# Designing a minibinder for pantetheine-phosphate adenylyltransferase

The target is pantetheine-phosphate adenylyltransferase from Mycoplasmoides.

Target sequence: MKTKKALFAGTFEIFHSGHVDVLLQAAGLFDFVYVAVSYNPYKTNASPIDERLERAQAKIAELKLTNVAVIKNNGFGVICARLNGCQYLVRGIRNVNDVQHELDLATRNQELEPTIRTVLLVAKNELRHTSSTNILTPKK

Starting binder: DDDDDDDDEITESDFRFFNINIGVDPETRKIIDRLLRKRIRAIKRLIRKGEINQEAQEAAREEFRKNLEKNVPNKKDRELLYDLQ

In silico complex, binder last:
Amino acid sequence: MKTKKALFAGTFEIFHSGHVDVLLQAAGLFDFVYVAVSYNPYKTNASPIDERLERAQAKIAELKLTNVAVIKNNGFGVICARLNGCQYLVRGIRNVNDVQHELDLATRNQELEPTIRTVLLVAKNELRHTSSTNILTPKK
Amino acid sequence: DDDDDDDDEITESDFRFFNINIGVDPETRKIIDRLLRKRIRAIKRLIRKGEINQEAQEAAREEFRKNLEKNVPNKKDRELLYDLQ
């Protein structure tokens, strides 16, 4: 039976509590999880990727997750998953507006790599309003 | 003669993810779709040849970005591209 590895891709400008919730779910479901920090040249005001990688790594160390690693994603997340031996992509959803976007992305990813499946994890209701631009931080 | 791999045909005919780019006119949408299909075909070719790696992914992403800037000069239209992950 193969080791079940998943890739959780995103820009992760701020690795906020909603991301943590999804990551904790994924770390409990899969043998190993890659947190893949993505380039996105069309997202304004994104921090340098090395800074985002460092912040994500610090958060994972704080959570004491031993089956998680942070990596850089240089292109399509599904291909990053292939290159790291993953069988699954993990994405979080917060509301109905997310669902259509994630279905469209999963369709494209399926066409690229039919053997890699997308798993959508529902964030806890109280965490669905967290964003990197939110002035109310959950850090207390 | 392998630059037109028949495996690409199955995935290209049912391309509906551009619904997330509803803010661009139909002609611009056709251009973006064509450029993205070209990128996807290039990636599939590299997979078939066993040449896919992180550097190749980066090169394909950069070629797509350059083609997008050349063929879709309106920055706002390019910024409507959402999440190519």

Every structure and binding outcome here is a computer prediction, not a measurement.

## Around target Phe76 and Asn74

Variant 1. Does mutating binder Leu36 to Met and Arg61 to Phe weaken or strengthen predicted binding? Leu36 rests on target Phe76, while Arg61 contacts target Tyr39 and Asn74, hydrogen-bonding to the latter's backbone.

Result: Predicted binding strengthens, and this becomes the working design. Met36 stays on Phe76, and Phe61 meets target Tyr42. Binder Glu62 and Arg65 gain hydrogen bonds to that tyrosine, which may outweigh the lost bond, though neither mutation is tested alone.

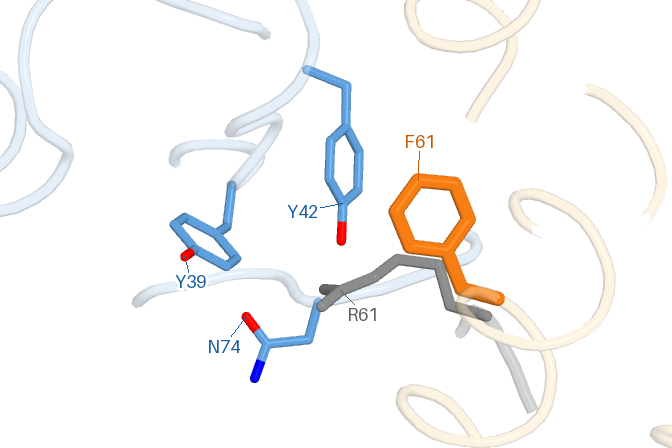
Binder Arg61 to Phe near target Tyr39, Tyr42 and Asn74, with the old side chain gray, the new one orange and target residues blue. Only one of the repeated predictions is pictured each time, with dashes for its possible hydrogen bonds; some don't hold up in repeat predictions, and the text doesn't count them.

Variant 2. Does predicted binding rise after Arg39 to Gln, Ile52 to Leu, Phe61 to Ala and Lys70 to Glu? Binder Arg39 touches target Phe76, Ile52 touches target Ile79 and Phe61 touches target Tyr42. Lys70 has no lasting contact.

Result: Yes, it rises, and all four mutations enter the working design. Gln39 and Leu52 keep their partners, Glu70 stays clear of the target, and Ala61 meets target Asn74. Binder Lys44 and Ile47 reach target Leu112 and Arg82, while the new Tyr42 hydrogen bonds disappear. A small residue at 61 may let the helices settle more closely.

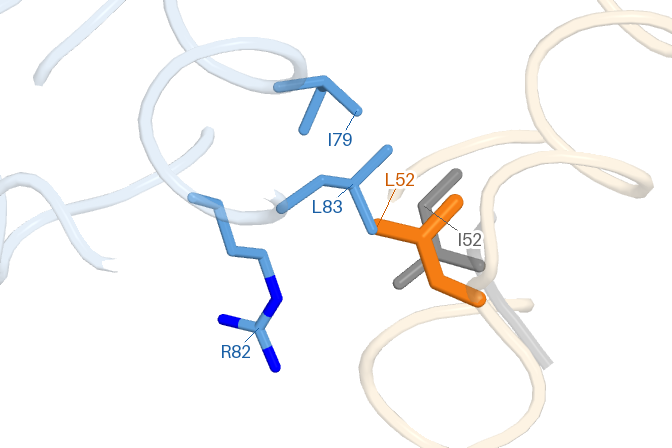
Binder Ile52 to Leu beside target Ile79, Arg82 and Leu83.

## The target's Asn40 loop and the binder's terminal helices

Variant 3. Are Ser13 to Asn, Glu58 to Arg, Glu79 to Phe and Asp83 to Ser worth keeping for predicted binding? Binder Ser13 has no stable partner, and Glu58 hydrogen-bonds to target Asn74. Glu79 and Asp83 both hydrogen-bond to target Asn40, Glu79 through its backbone. Glu79 also touches target Tyr42 and Lys43, and Asp83 forms a salt bridge with that lysine.

Result: No, predicted binding declines sharply. The binder shifts, Phe79 loses touch with the target, and Ser83 only grazes target His101 and Leu105. Removing the acids beside Lys43 probably releases this loop.

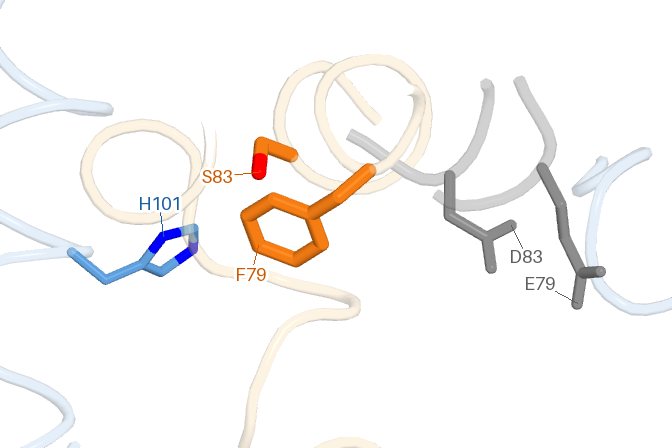
Binder Glu79 to Phe and Asp83 to Ser with target His101, the old binder overlaid on the new pose.

Variant 4. Are Phe17 to Ile and Gln85 to Lys a help, a hindrance or neither for predicted binding? Binder Phe17 lies against target Asp104, and Gln85 against target Gly75 and Phe76.

Result: A predicted hindrance. Both new side chains make only glancing contacts, and the binder moves, taking its Met36 and Ile40 off Phe76. Lys85 ends up near target Lys43 and Arg94, where positive charge may be unwelcome.

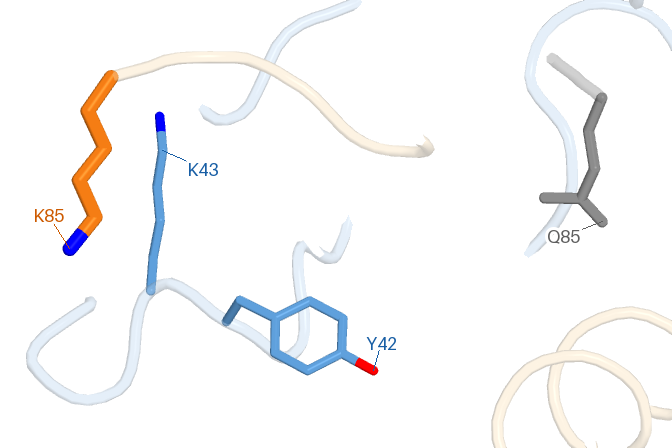
Binder Gln85 to Lys near target Tyr42 and Lys43, the old binder overlaid on the new pose.

Variant 5. What binding outcome is expected from Asn53 to Leu, Ala61 to Glu and Tyr82 to Leu? Binder Asn53 brushes target Leu83, and Ala61 sits against target Asn74. Tyr82 covers target Asn40, Pro41 and Tyr42 and hydrogen-bonds to Asn74.

Result: Likely much impaired relative to the working design, with no reliable placement of the binder. Leucine lacks tyrosine's broad ring and hydroxyl, and glutamate could crowd Asn74. Either might be responsible.

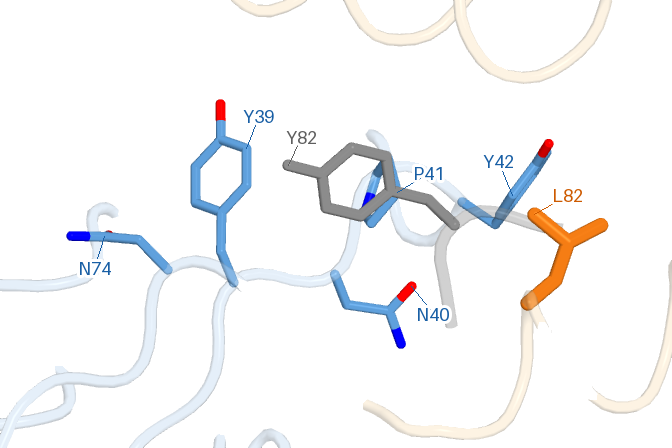
Binder Tyr82 to Leu beside target Tyr39, Asn40, Pro41, Tyr42 and Asn74.

Variant 6. Do Phe17 to Leu, Leu52 to Tyr and Asp83 to Tyr weaken or strengthen predicted binding? Binder Phe17 touches target Asp104, Leu52 touches target Ile79, and Asp83 holds target Asn40 and Lys43.

Result: They weaken it greatly in the prediction. Leu17 loses contact, Tyr52 moves to target Leu83, and Tyr83 merely skims the surface. The shifted binder also leaves target Leu112. A neutral ring cannot replace the salt bridge, which plausibly contributes.

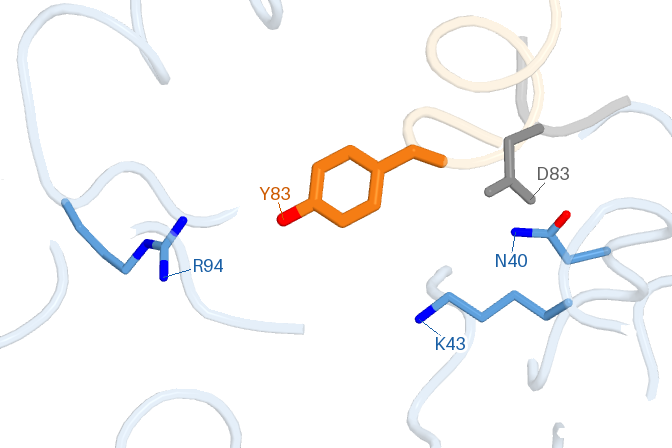
Binder Asp83 to Tyr near target Asn40, Lys43 and Arg94.

Variant 7. Does predicted binding rise after Phe17 to Tyr, Gln39 to Lys, Leu68 to Ile and Asp83 to Gly? These binder residues respectively contact target Asp104, Phe76, Tyr42 and the Asn40 and Lys43 pair.

Result: No, it falls steeply, and no dependable complex emerges. Glycine removes the acid at 83 and tends to loosen helices, making it a likely but unproven cause.

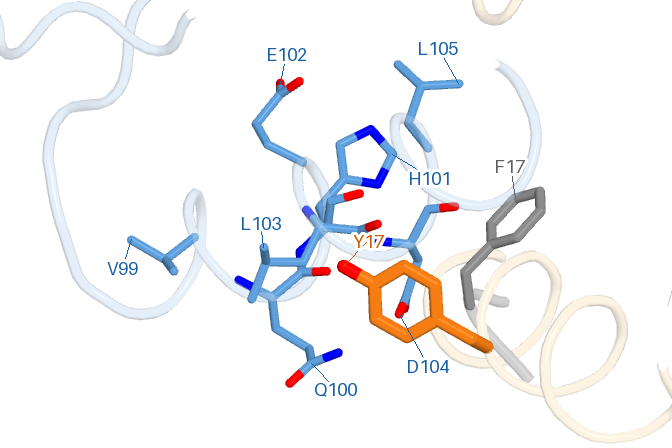
Binder Phe17 to Tyr near target Val99 through Leu105, the variant overlaid on the earlier pose.

Variant 8. Would Arg78 to Met, Asp83 to Thr, Leu84 to Arg and Gln85 to Leu be worth adopting for predicted binding? Binder Arg78 leans on target Tyr42, and Asp83 holds target Asn40 and Lys43. The Leu84 backbone hydrogen-bonds to target Arg108, and Gln85 touches target Gly75 and Phe76.

Result: No, predicted binding drops heavily. Met78 keeps Tyr42 and Leu85 keeps Phe76, but Thr83 hardly reaches Asn40, and Arg84 loses the bond to Arg108. The missing salt bridge and repulsion between arginines are both plausible causes.

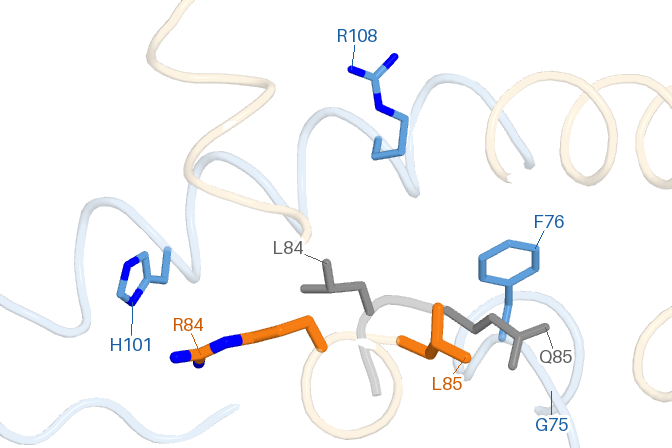
Binder Gln85 to Leu and Leu84 to Arg with target Gly75, Phe76, His101 and Arg108.

## The binder's central helices, from target Phe76 to Tyr42

Variant 9. Do Gln57 to His, Leu68 to Gln and Leu84 to Met help or hinder predicted binding? Binder Gln57 hydrogen-bonds to the target Asn74 backbone and touches target Ile79 and Leu83. Leu68 contacts target Tyr42, and the Leu84 backbone bonds to target Arg108.

Result: They help in the prediction, and all three join the working design. His57 fits against target Gly75, Phe76, Ile79 and Leu83 and hydrogen-bonds to the Phe76 backbone. Its flat, polar ring seems suited to greasy side chains beside exposed backbone, though its share of the gain is unknown. Met84 lies along Arg108, Gln68 only brushes Tyr42, and binder Lys44 gains a salt bridge with target Glu111.

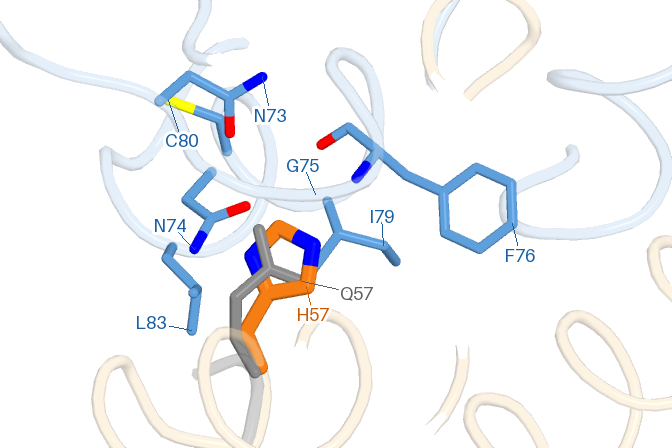
Binder Gln57 to His among target Asn74, Gly75, Phe76, Ile79 and Leu83.

Variant 10. How is binding expected to change with Ile22 to Gln, Asn53 to Pro and Glu69 to Arg? Binder Ile22 has no persistent target contact, Asn53 grazes target Leu83, and Glu69 touches and hydrogen-bonds to target Tyr42.

Result: It is likely far weaker, and the binder cannot be placed with confidence. Reversing the charge at 69 may break the Tyr42 bond, while the other mutations could disturb the binder's own fold.

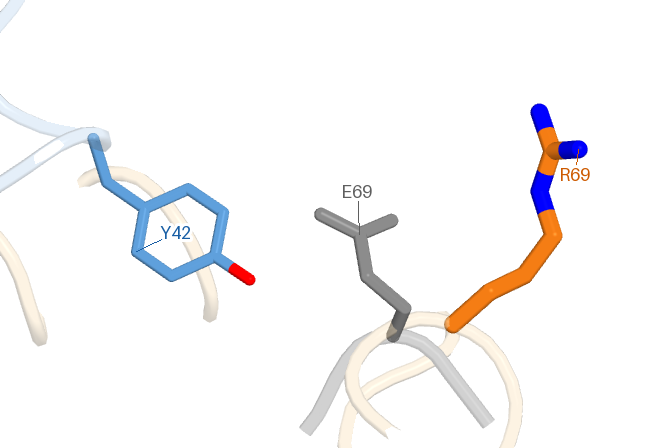
Binder Glu69 to Arg beside target Tyr42, the variant overlaid on the earlier pose.

Variant 11. Do Ile22 to Thr, Ile40 to Arg, Ala61 to Lys and Gln85 to Glu weaken or strengthen predicted binding? Binder Ile22 lacks a target partner, while Ile40 nestles among target Phe76, Glu111 and Leu112. Ala61 meets target Asn74, and Gln85 meets target Gly75 and Phe76.

Result: Predicted binding weakens severely, with no trustworthy pose. Three charges arrive at once on contacting positions. Arg40 may be especially costly, since it replaces a hydrophobic side chain between Phe76 and Leu112.

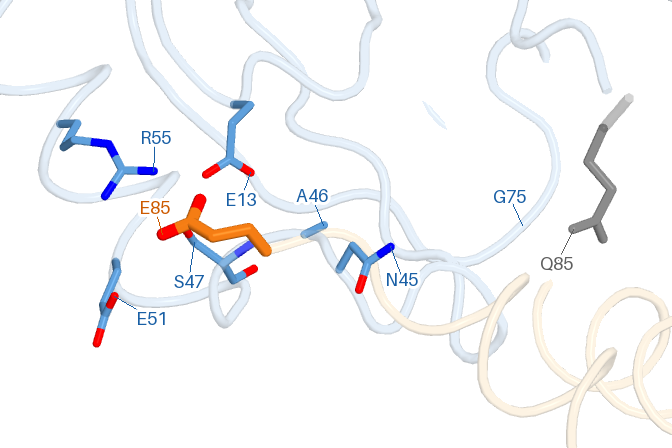
Binder Gln85 to Glu with target Asn45, Glu51, Arg55 and Gly75, the variant overlaid on the earlier pose.

Variant 12. Does predicted binding rise after Phe18 to Leu, His57 to Asn, Ala61 to Gln and Arg65 to Met? Binder Phe18 touches target Asp104, His57 spans target Gly75, Phe76, Ile79 and Leu83, and Ala61 meets target Asn74. Arg65 lies over target Pro41 and Tyr42, its backbone bonding to the tyrosine.

Result: No, it falls a long way. Gln61 gains hydrogen bonds to the Asn74 and Phe76 backbones, but Asn57 loses Leu83 and Met65 loses Tyr42. The binder shifts, pulling its Met36, Ile40 and Ile43 off Phe76. The new bonds apparently cannot repay the lost hydrophobic contact.

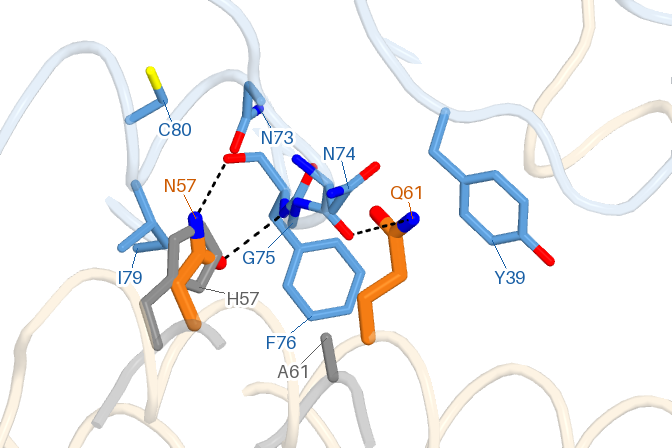
Binder His57 to Asn and Ala61 to Gln near target Asn74, Gly75, Phe76 and Ile79.

Variant 13. Are Ser13 to Ile and Arg65 to Gln worth keeping for predicted binding? Binder Ser13 has no regular target contact, while Arg65 covers target Pro41 and Tyr42 and bonds to Tyr42 through its backbone.

Result: No, predicted binding declines steeply. Yet Gln65 keeps those interactions, and Ile13 stays off the target. Binder Lys75 loses a hydrogen bond to target Thr44, but the contacts do not explain so large a drop.

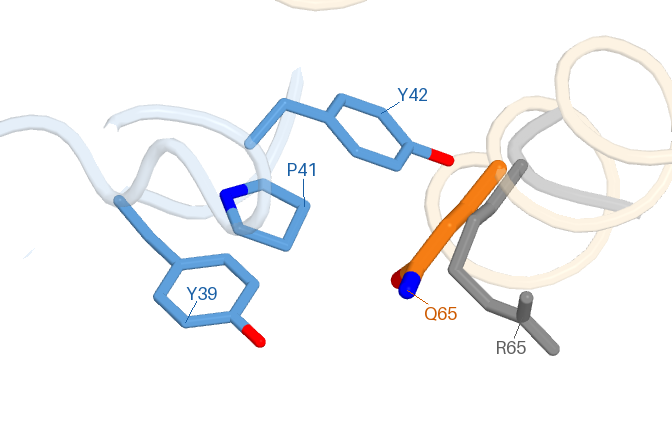
Binder Arg65 to Gln beside target Tyr39, Pro41 and Tyr42.

## Along the target helix bearing Asp104 and Arg108

Variant 14. Are Phe17 to Leu and Glu51 to Lys a help or a hindrance to predicted binding? Binder Phe17 now only brushes target Gln100, and Glu51 has no lasting partner.

Result: A predicted hindrance. Leu17 reaches target Arg108 and Lys51 stays free, but binder Ala61 leaves target Asn74 and binder Glu69 loses its bond to target Tyr42. The effect seems indirect, and its cause is unclear.

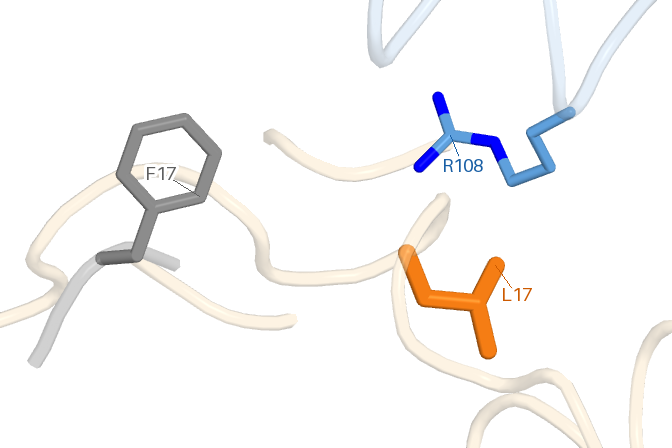
Binder Phe17 to Leu near target Arg108, the old binder overlaid on the new pose.

Variant 15. What binding outcome is expected from Phe17 to Asn, Asn21 to Arg, Glu69 to Asp and Met84 to Leu? Binder Phe17 skims target Gln100, Asn21 has no stable partner, Glu69 hydrogen-bonds to target Tyr42, and Met84 rests on target Arg108.

Result: Likely comparable to the working design, which is retained. Asn17 hydrogen-bonds to target Asp104, Asp69 preserves the Tyr42 bond, and the Leu84 backbone bonds to Arg108. The swaps at 69 and 84 conserve the chemistry, probably explaining why they are tolerated.

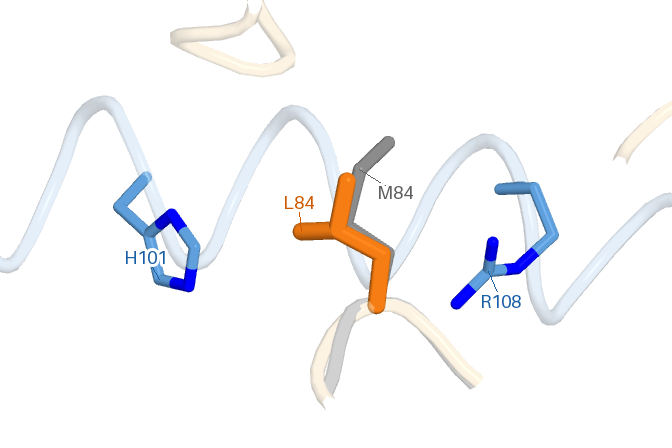
Binder Met84 to Leu near target His101 and Arg108.

Variant 16. Do Asn21 to Leu, Asn53 to Ser, Arg65 to Asn and Met84 to Glu weaken or strengthen predicted binding? Binder Asn21 lacks a partner, and Asn53 grazes target Leu83. Arg65 covers target Pro41 and Tyr42, and Met84 lies along target Arg108.

Result: They greatly weaken predicted binding, leaving the pose unresolved. Glutamate might seem a natural partner for Arg108, but no benefit shows here. Shortening residue 65 and losing hydrophobic bulk at 84 could both contribute.

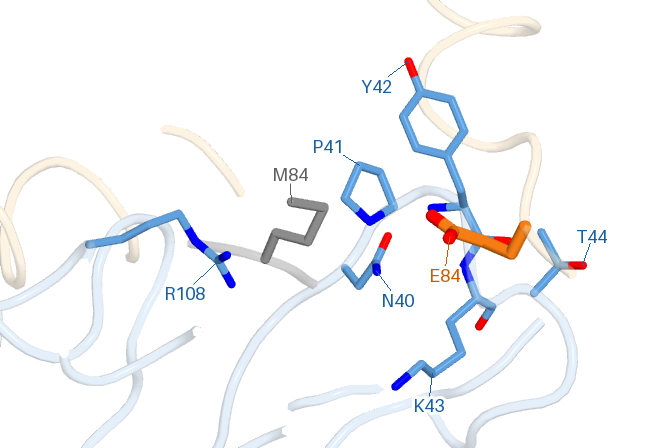
Binder Met84 to Glu with target Asn40 through Thr44 and Arg108, the variant overlaid on the earlier pose.

## What this target wants from a binder

The best design is variant 9, which also carries Met36 from variant 1 and the mutations of variant 2. It is predicted to bind far better than the start, with a confidently modelled interface.

Final binder: DDDDDDDDEITESDFRFFNINIGVDPETRKIIDRLMRKQIRAIKRLIRKGELNQEAHEAAAEEFRKNQEENVPNKKDRELLYDMQ

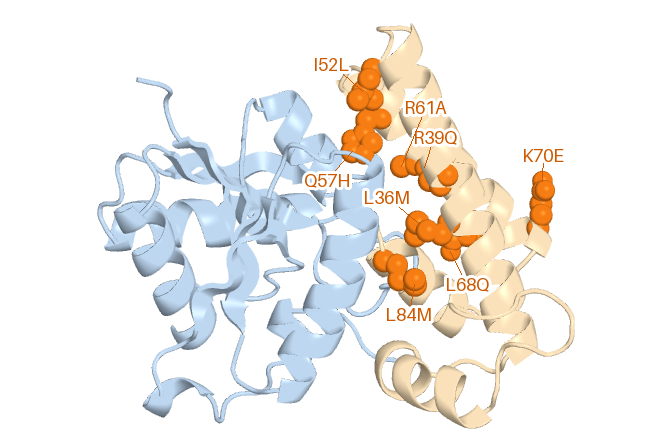
The final complex, with the target pale blue, the binder pale orange and side chains that differ from the start as orange spheres.

The predictions favor hydrophobic cover for target Phe76, Ile79 and Leu112, supplied by binder Met36, Ile40, Ile43 and Leu52. His57 adds a ring that also bonds to the target backbone, and Lys44 pairs with target Glu111. At binder position 61, alanine appears in the best design, while later variants with Glu, Lys or Gln all fare poorly.

At the target loop from Asn40 to Thr44, the predictions favor binder Arg65, Tyr82 and acids at 69, 79 and 83. Every variant replacing Asp83 or Arg65 is predicted to bind far worse, although each carries other mutations too. Near target Arg108, Met or Leu suits binder position 84, and neutral Gln85 sits against target Gly75 and Phe76.

The predictions argue against adding charge at binder positions 40, 61, 84 or 85, removing the acids near target Lys43, or gaining hydrogen bonds at the cost of covering target Phe76.